# Replacing residues in a minibinder for a START-like domain protein

The target is a START-like domain-containing protein from Pseudomonadota.

Target sequence: MSNNVTFHVAYTVTTDVSAQDIWAIWVDVNNWNKWDHGIAHSELSGSFNEGSRFVLTPQGGEPIDITLKTVTQGEAFSDEAHLPFGSIRNVHHMRMVGRKLQVTHEVYADIDEASAQFFGNEIWPHMQSGLPEAVNNLILLAQRK

Starting binder sequence: VNLDDIDYPAAFEDPEDAEEMIELLENASPEERALLAFAASLPPDKRAEILRKFYREFKDEYR

The two are predicted to dock like this:
Amino acid sequence: MSNNVTFHVAYTVTTDVSAQDIWAIWVDVNNWNKWDHGIAHSELSGSFNEGSRFVLTPQGGEPIDITLKTVTQGEAFSDEAHLPFGSIRNVHHMRMVGRKLQVTHEVYADIDEASAQFFGNEIWPHMQSGLPEAVNNLILLAQRK
Amino acid sequence: VNLDDIDYPAAFEDPEDAEEMIELLENASPEERALLAFAASLPPDKRAEILRKFYREFKDEYR
């Protein structure tokens, strides 16, 4: 029997921005607060590779250690935070559909059963509403190049 | 958020609830403390309400 409850949201934008421009912004972890305004500070000291770890501090929060889980150069990456009450996995991918680029961000939260009701009621709605804002700002930032 | 820096009496209308919240957190698991600390960080202008909601959700768990 599973002890975790899964929460999921995804948001996709279709754009004329190039995959190369999006990828450049994604790998630039130290500047994620330029488009994700829920982030106060983020820092990757090493290479943007599978297994690399970085620190992310949410606005008003404490630093979180995050691991890059999958990296497909120029196309996709995911990262994961392990917290005492569960895990949060962020998934980022893009693909060409016709002549346009589709850019998608997803959040998966696997939350301990005992914490799931409070998480779902008090935390998850903010993560849901924040995701579209961050992706739209990412596209706007890429367009200013 | 540092839970030890919070003014619990200010967050609750009933002083007995504030006292029970403090006791609840003293006995809470590391998981529950982390959950509250994470939630209280997200919308800082809603901290008192989040504390009250946490209290209502968890107050009977450790009796």

Every structure and outcome here is a computed prediction, and none has been checked by experiment.

## E57Q

The starting binder serves as the first template, the design each mutant is built from and compared with. Its E57, in helix 3, hydrogen-bonds to target Q117 and rests against both Q117 and F118. If E57Q is tested, it should come out level with the template.

Glutamine keeps the F118 contact but lets go of Q117, which suggests that the hydrogen bond contributes little. The template keeps E57.

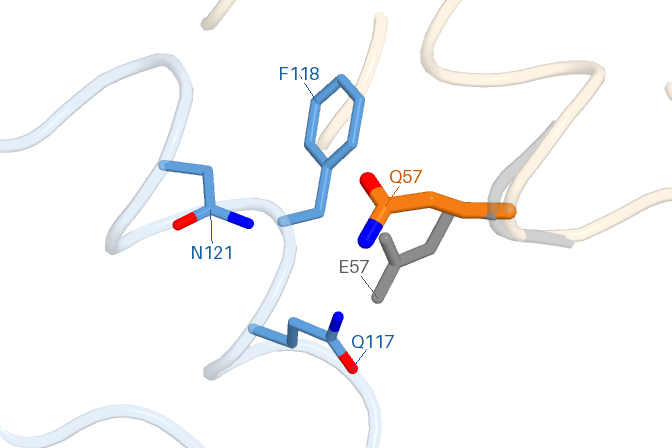
E57Q beside target Q117, F118 and N121, with the old side chain in gray, the new one in orange and target residues in blue. The close-ups each come from a single predicted structure, whose polar contacts are dashed; the text follows the consensus of the predictions, so the two can differ.

## F38Q and I50L

Binder F38, in helix 2, lies against target L83, F85 and I123, while I50 in helix 3 only grazes target F118. With F38Q and I50L together, predicted affinity falls sharply.

The mutant has no reliable bound structure. Putting a polar amide against a hydrophobic patch is a plausible cause, but the effects of the two replacements cannot be separated. Neither is kept.

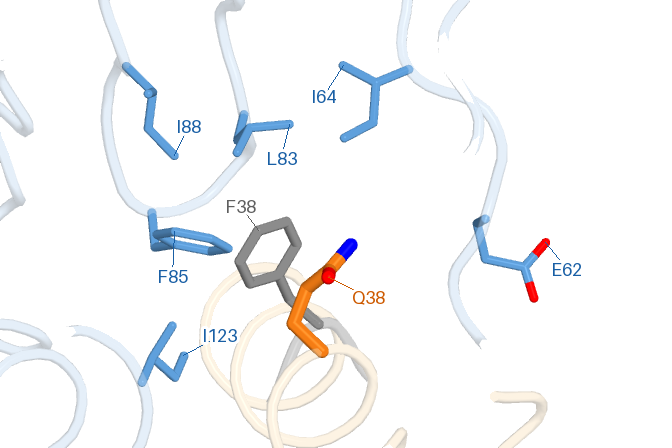
F38Q among target E62, I64, L83, F85, I88 and I123.

## E61Q

Binder E61, near the end of helix 3, makes no lasting contact with the target. The E61Q mutant's engagement likely remains steady.

Glutamine finds no regular partner either, so the charge here seems to matter little. The template is unchanged.

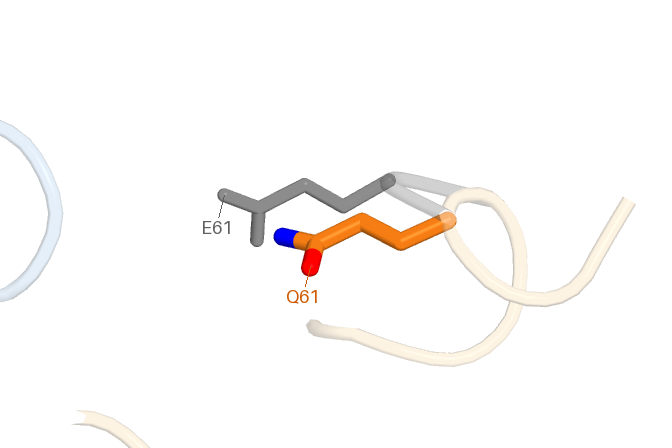
E61Q, with no target residue near enough to be shown.

## E57P

This mutant puts proline in place of binder E57, the neighbor of target Q117 and F118. Relative to the template, E57P is predicted to bind worse.

Proline holds neither residue, and binder F58 also loses F118. Binder E31 picks up target F85 and the like-charged D112. Since glutamine gives up Q117 without penalty, the likelier problem is that proline, lacking a backbone NH, disturbs helix 3 and its hold on F118. E57 stays.

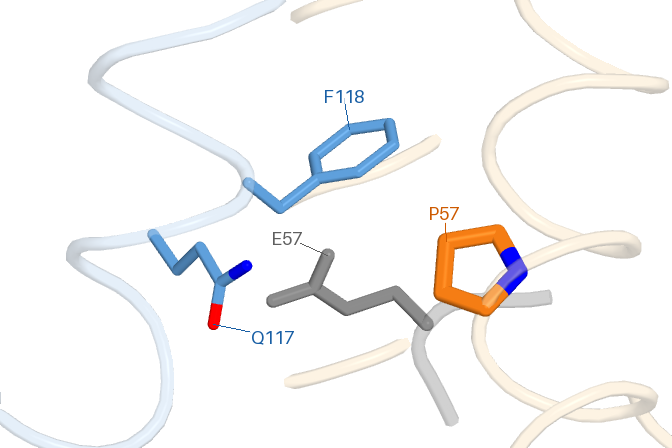
E57P next to target Q117 and F118.

## K53R

Binder K53, in helix 3, lies against target E122 and forms a salt bridge with it. Predicted binding after K53R: essentially unchanged.

Arginine preserves both interactions, so either long, positive side chain appears to suit this glutamate. The template retains lysine.

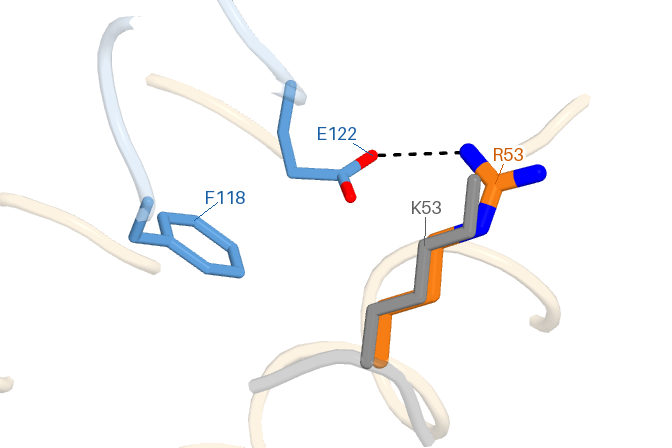
K53R with target F118 and E122.

## F54L

Binder F54, in helix 3, meets another aromatic residue, target F118. If F54L is tested, it should come out far behind the template.

The mutant cannot be placed on the target with confidence. Leucine is still hydrophobic, which suggests that the size or flat face of the ring matters here. F54 stays.

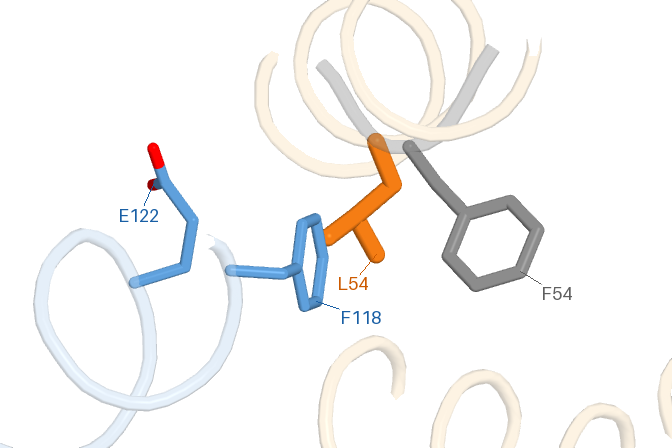
F54L near target F118 and E122, with the mutant overlaid on the template's pose.

## A39G

The methyl group of binder A39, in helix 2, touches target F118 and I123. The A39G mutant's predicted affinity increases.

Glycine only brushes I123, but binder F38 gains target I64, and binder N2 forms a backbone hydrogen bond with target E62. Removing the methyl may let the helix settle differently, although the local contacts alone do not explain the gain. This mutant becomes the template.

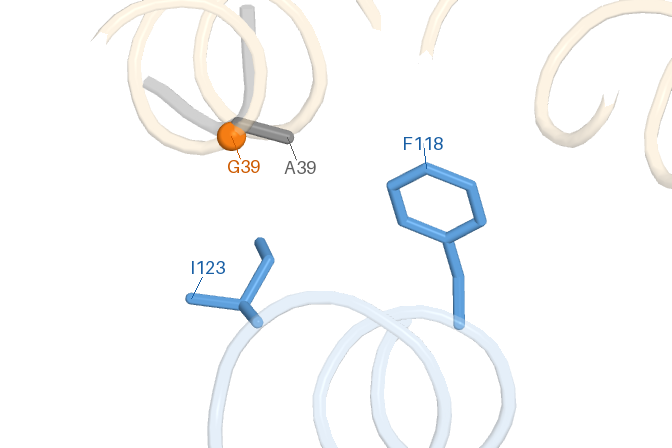
A39G facing target F118 and I123.

## P43L

In the new template, P43 sits in the loop after helix 2 and just reaches target H126. The P43L mutant's engagement is predicted to intensify.

Leucine makes fuller contact with H126, probably because its longer side chain can cover more of the ring. The gain comes despite losing the recent N2–E62 and F38–I64 contacts, along with the packing of binder L42 against target I123. P43L joins A39G in the template.

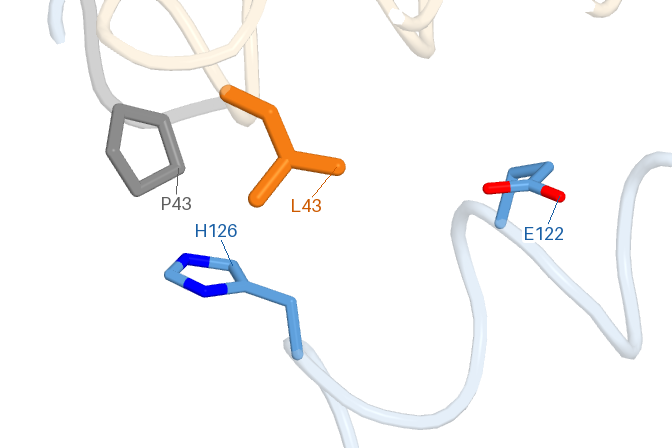
P43L beside target E122 and H126.

## F58Q

Binder F58 is another helix 3 ring that leans on target F118. Relative to the template, F58Q is expected to bind worse.

Glutamine has no stable contact with the target. Binder E57 also loses Q117, and binder S41 loses a hydrogen bond to the backbone of target G60. Binder E31 gains contacts with target F85 and S115 but approaches the negative D112. Less hydrophobic cover for F118 is a likely cause, and F58 is retained.

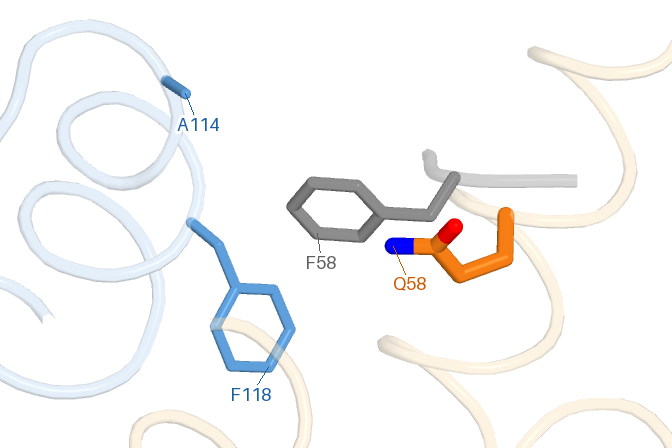
F58Q near target A114 and F118.

## A34M and F38V

Both replacements fall in helix 2, where binder A34 touches target P84 and F85, and F38 now spans target L83, F85, I123 and M127. Predicted binding after A34M and F38V: reduced.

Methionine keeps alanine's partners, whereas valine reaches only F85 and I123. The hydrogen bond from binder E57 to Q117 also disappears. Valine may be too small for this patch, though A34M could share the blame. Neither is carried forward.

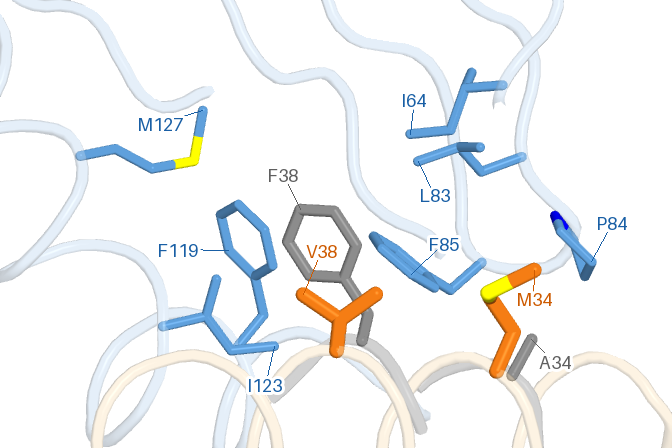
A34M and F38V with target residues including L83, P84, F85, I123 and M127.

## L35V and F38I

Binder L35 nestles among target F85, S115, F118 and F119, one helical turn from F38 and its hydrophobic patch. If L35V and F38I are tested together, they should come out far behind the template.

V35 keeps all of leucine's partners, but I38 holds only F85, giving up L83, I123 and M127. The hydrogen bonds from binder S41 and E57 are lost too. The contacts point toward position 38, although this pair alone cannot establish that. The template stands.

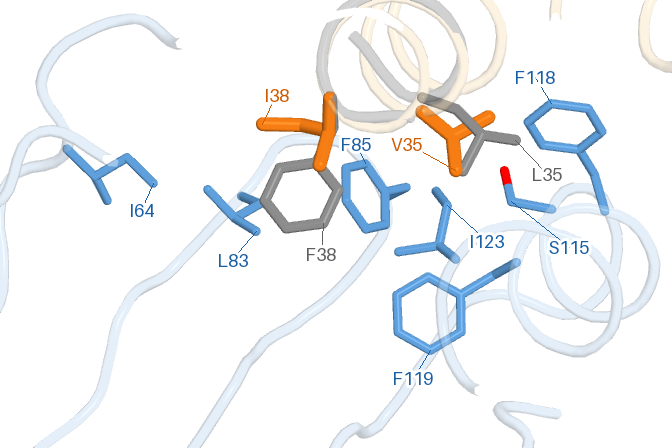
L35V and F38I with target residues including L83, F85, S115, F118, F119 and I123.

## L35V

Here binder L35, with its contacts to target F85, S115, F118 and F119, is replaced on its own. The L35V mutant's predicted affinity is maintained.

Valine reaches the same residues, and the loss of binder E57's hydrogen bond again carries no evident cost. This implicates F38I, alone or in combination with valine, in the previous large drop. L35 remains in the template.

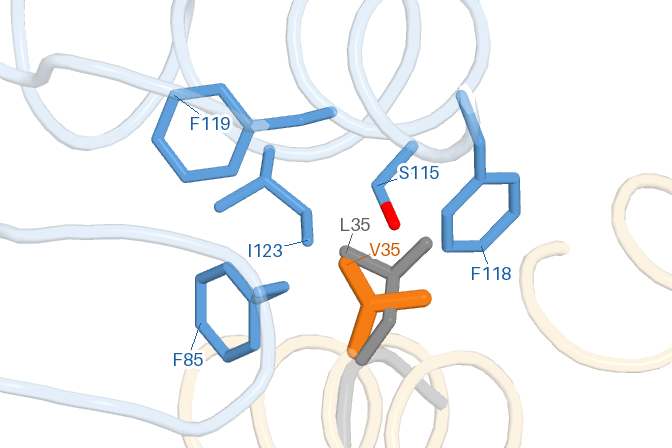
L35V among target F85, S115, F118, F119 and I123.

## F58V

This mutant trades binder F58, which rests on target F118, for a small hydrophobic residue. The F58V mutant's engagement is expected to fade.

Valine fails to hold the target. Binder S41 and E57 lose their hydrogen bonds, and E57 comes near the like-charged target E122. Both a polar and a small nonpolar replacement lose F118, so this position probably needs the reach and surface of a ring. F58 stays.

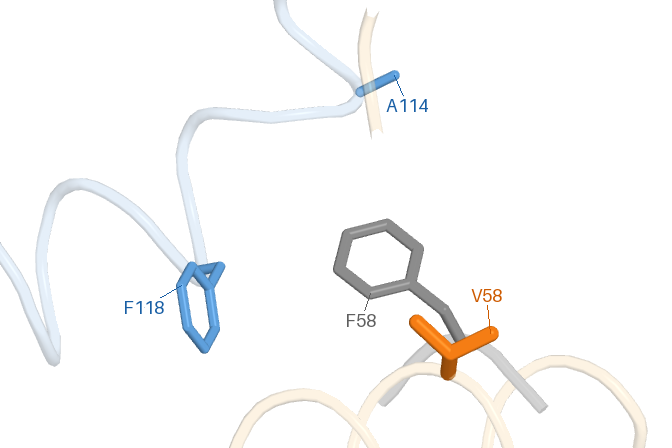
F58V near target A114 and F118.

## F54L on the updated template

Binder F54, still against target F118, is replaced again, now with G39 and L43 present. Relative to the template, F54L is predicted to bind far worse.

This time leucine is seen touching F118, but binder S41 loses its bond to G60 and binder E57 parts from Q117. Merely touching F118 seems insufficient, and the larger ring may also help position helix 3. The template keeps F54.

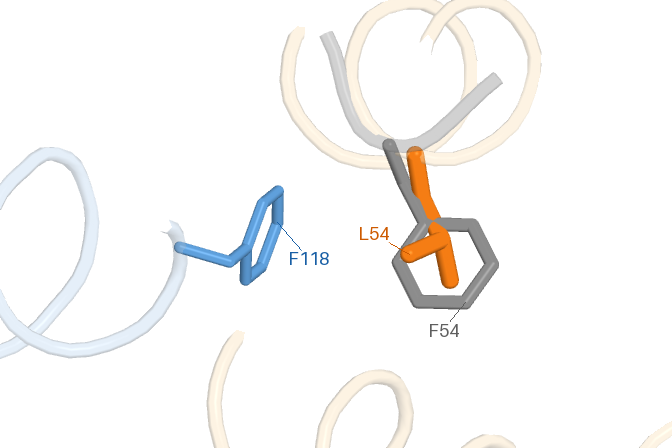
F54L against target F118.

## E32L and L42M

In helix 2, binder E32 has no consistent target partner, while L42 lightly brushes target I123, H126 and M127. Predicted binding after E32L and L42M: improved.

M42 lies against H126 and makes a backbone hydrogen bond with it, while L32 just skims target S115. Binder F38 loses M127, and S41 loses its bond to G60. The closer hold on H126 may explain the gain, but removing the charge at position 32 could also contribute. Both replacements enter the template.

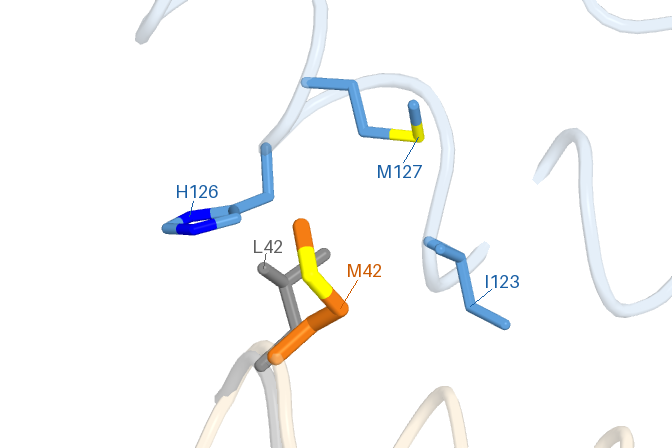
L42M with target I123, H126 and M127.

## M42I and E57Q

Binder M42 now engages target H126, and E57 again contacts target Q117 and F118. If M42I and E57Q are tested together, they should come out level with the template.

Isoleucine keeps both interactions with H126 and adds target I123 and M127, while glutamine retains only F118. The replacements could each be neutral, or could offset one another. Neither is adopted.

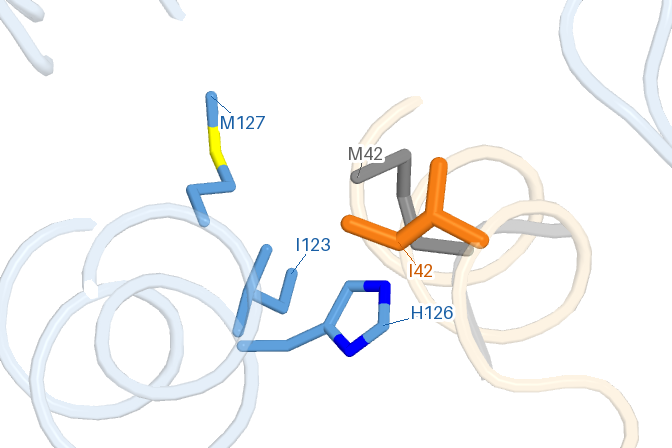
M42I with target I123, H126 and M127.

## M42I

This mutant changes only binder M42, which has both packing and a backbone hydrogen bond with target H126. The M42I mutant's predicted affinity is maintained.

Isoleucine preserves those interactions and also touches target P58, I123 and M127. The extra contacts bring no apparent benefit, suggesting that either hydrophobic side chain is adequate. M42 stays.

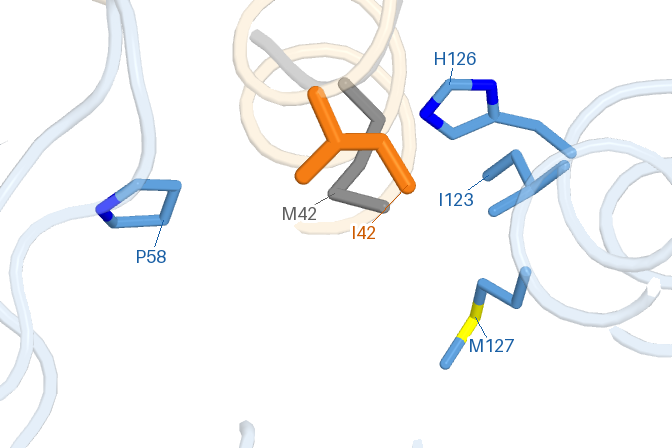
M42I among target P58, I123, H126 and M127.

## E57Q on the updated template

Binder E57, hydrogen-bonded to target Q117 and touching F118, is now replaced alone. The E57Q mutant's engagement likely remains steady.

Glutamine once more keeps F118 and releases Q117. Each half of the earlier pair thus appears neutral by itself, and the template is unchanged.

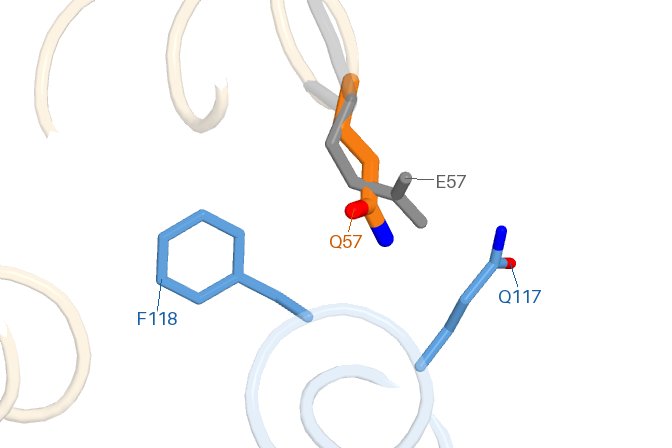
E57Q beside target Q117 and F118.

## The design with E32L, A39G, L42M and P43L

The best design carries these four replacements. It is predicted to bind far better than the starting binder, and its interface is modelled with confidence.

Final binder sequence: VNLDDIDYPAAFEDPEDAEEMIELLENASPELRALLAFGASMLPDKRAEILRKFYREFKDEYR

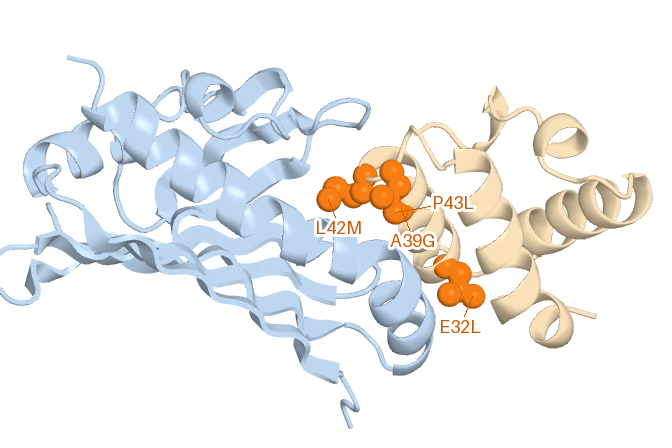
The whole final complex, with the target in pale blue, the binder in pale orange and side chains that differ from the start as orange spheres.

## What this target wants from a binder

The predictions favor large aromatic side chains at binder positions 38, 54 and 58. F38 covers the hydrophobic patch of target L83, F85, I88 and I123, while F54 and F58 both meet target F118. Nearby, binder E31 and A34 rest on target P84, and position 35 accepts leucine or valine against target F85, S115, F118 and F119.

Around the end of helix 2, they favor glycine over alanine at binder position 39 and hydrophobic residues facing target H126: leucine at 43, and methionine or isoleucine at 42. The gain that comes with M42 cannot be separated from that of L32. Polar positions are more forgiving, with lysine or arginine at 53 pairing with target E122, and glutamate or glutamine serving at 57 and 61.

The predictions argue against proline at 57, glutamine or valine at 58, and especially leucine at 54. Smaller or polar residues at 38 also look best avoided, although each is tried only alongside a second replacement.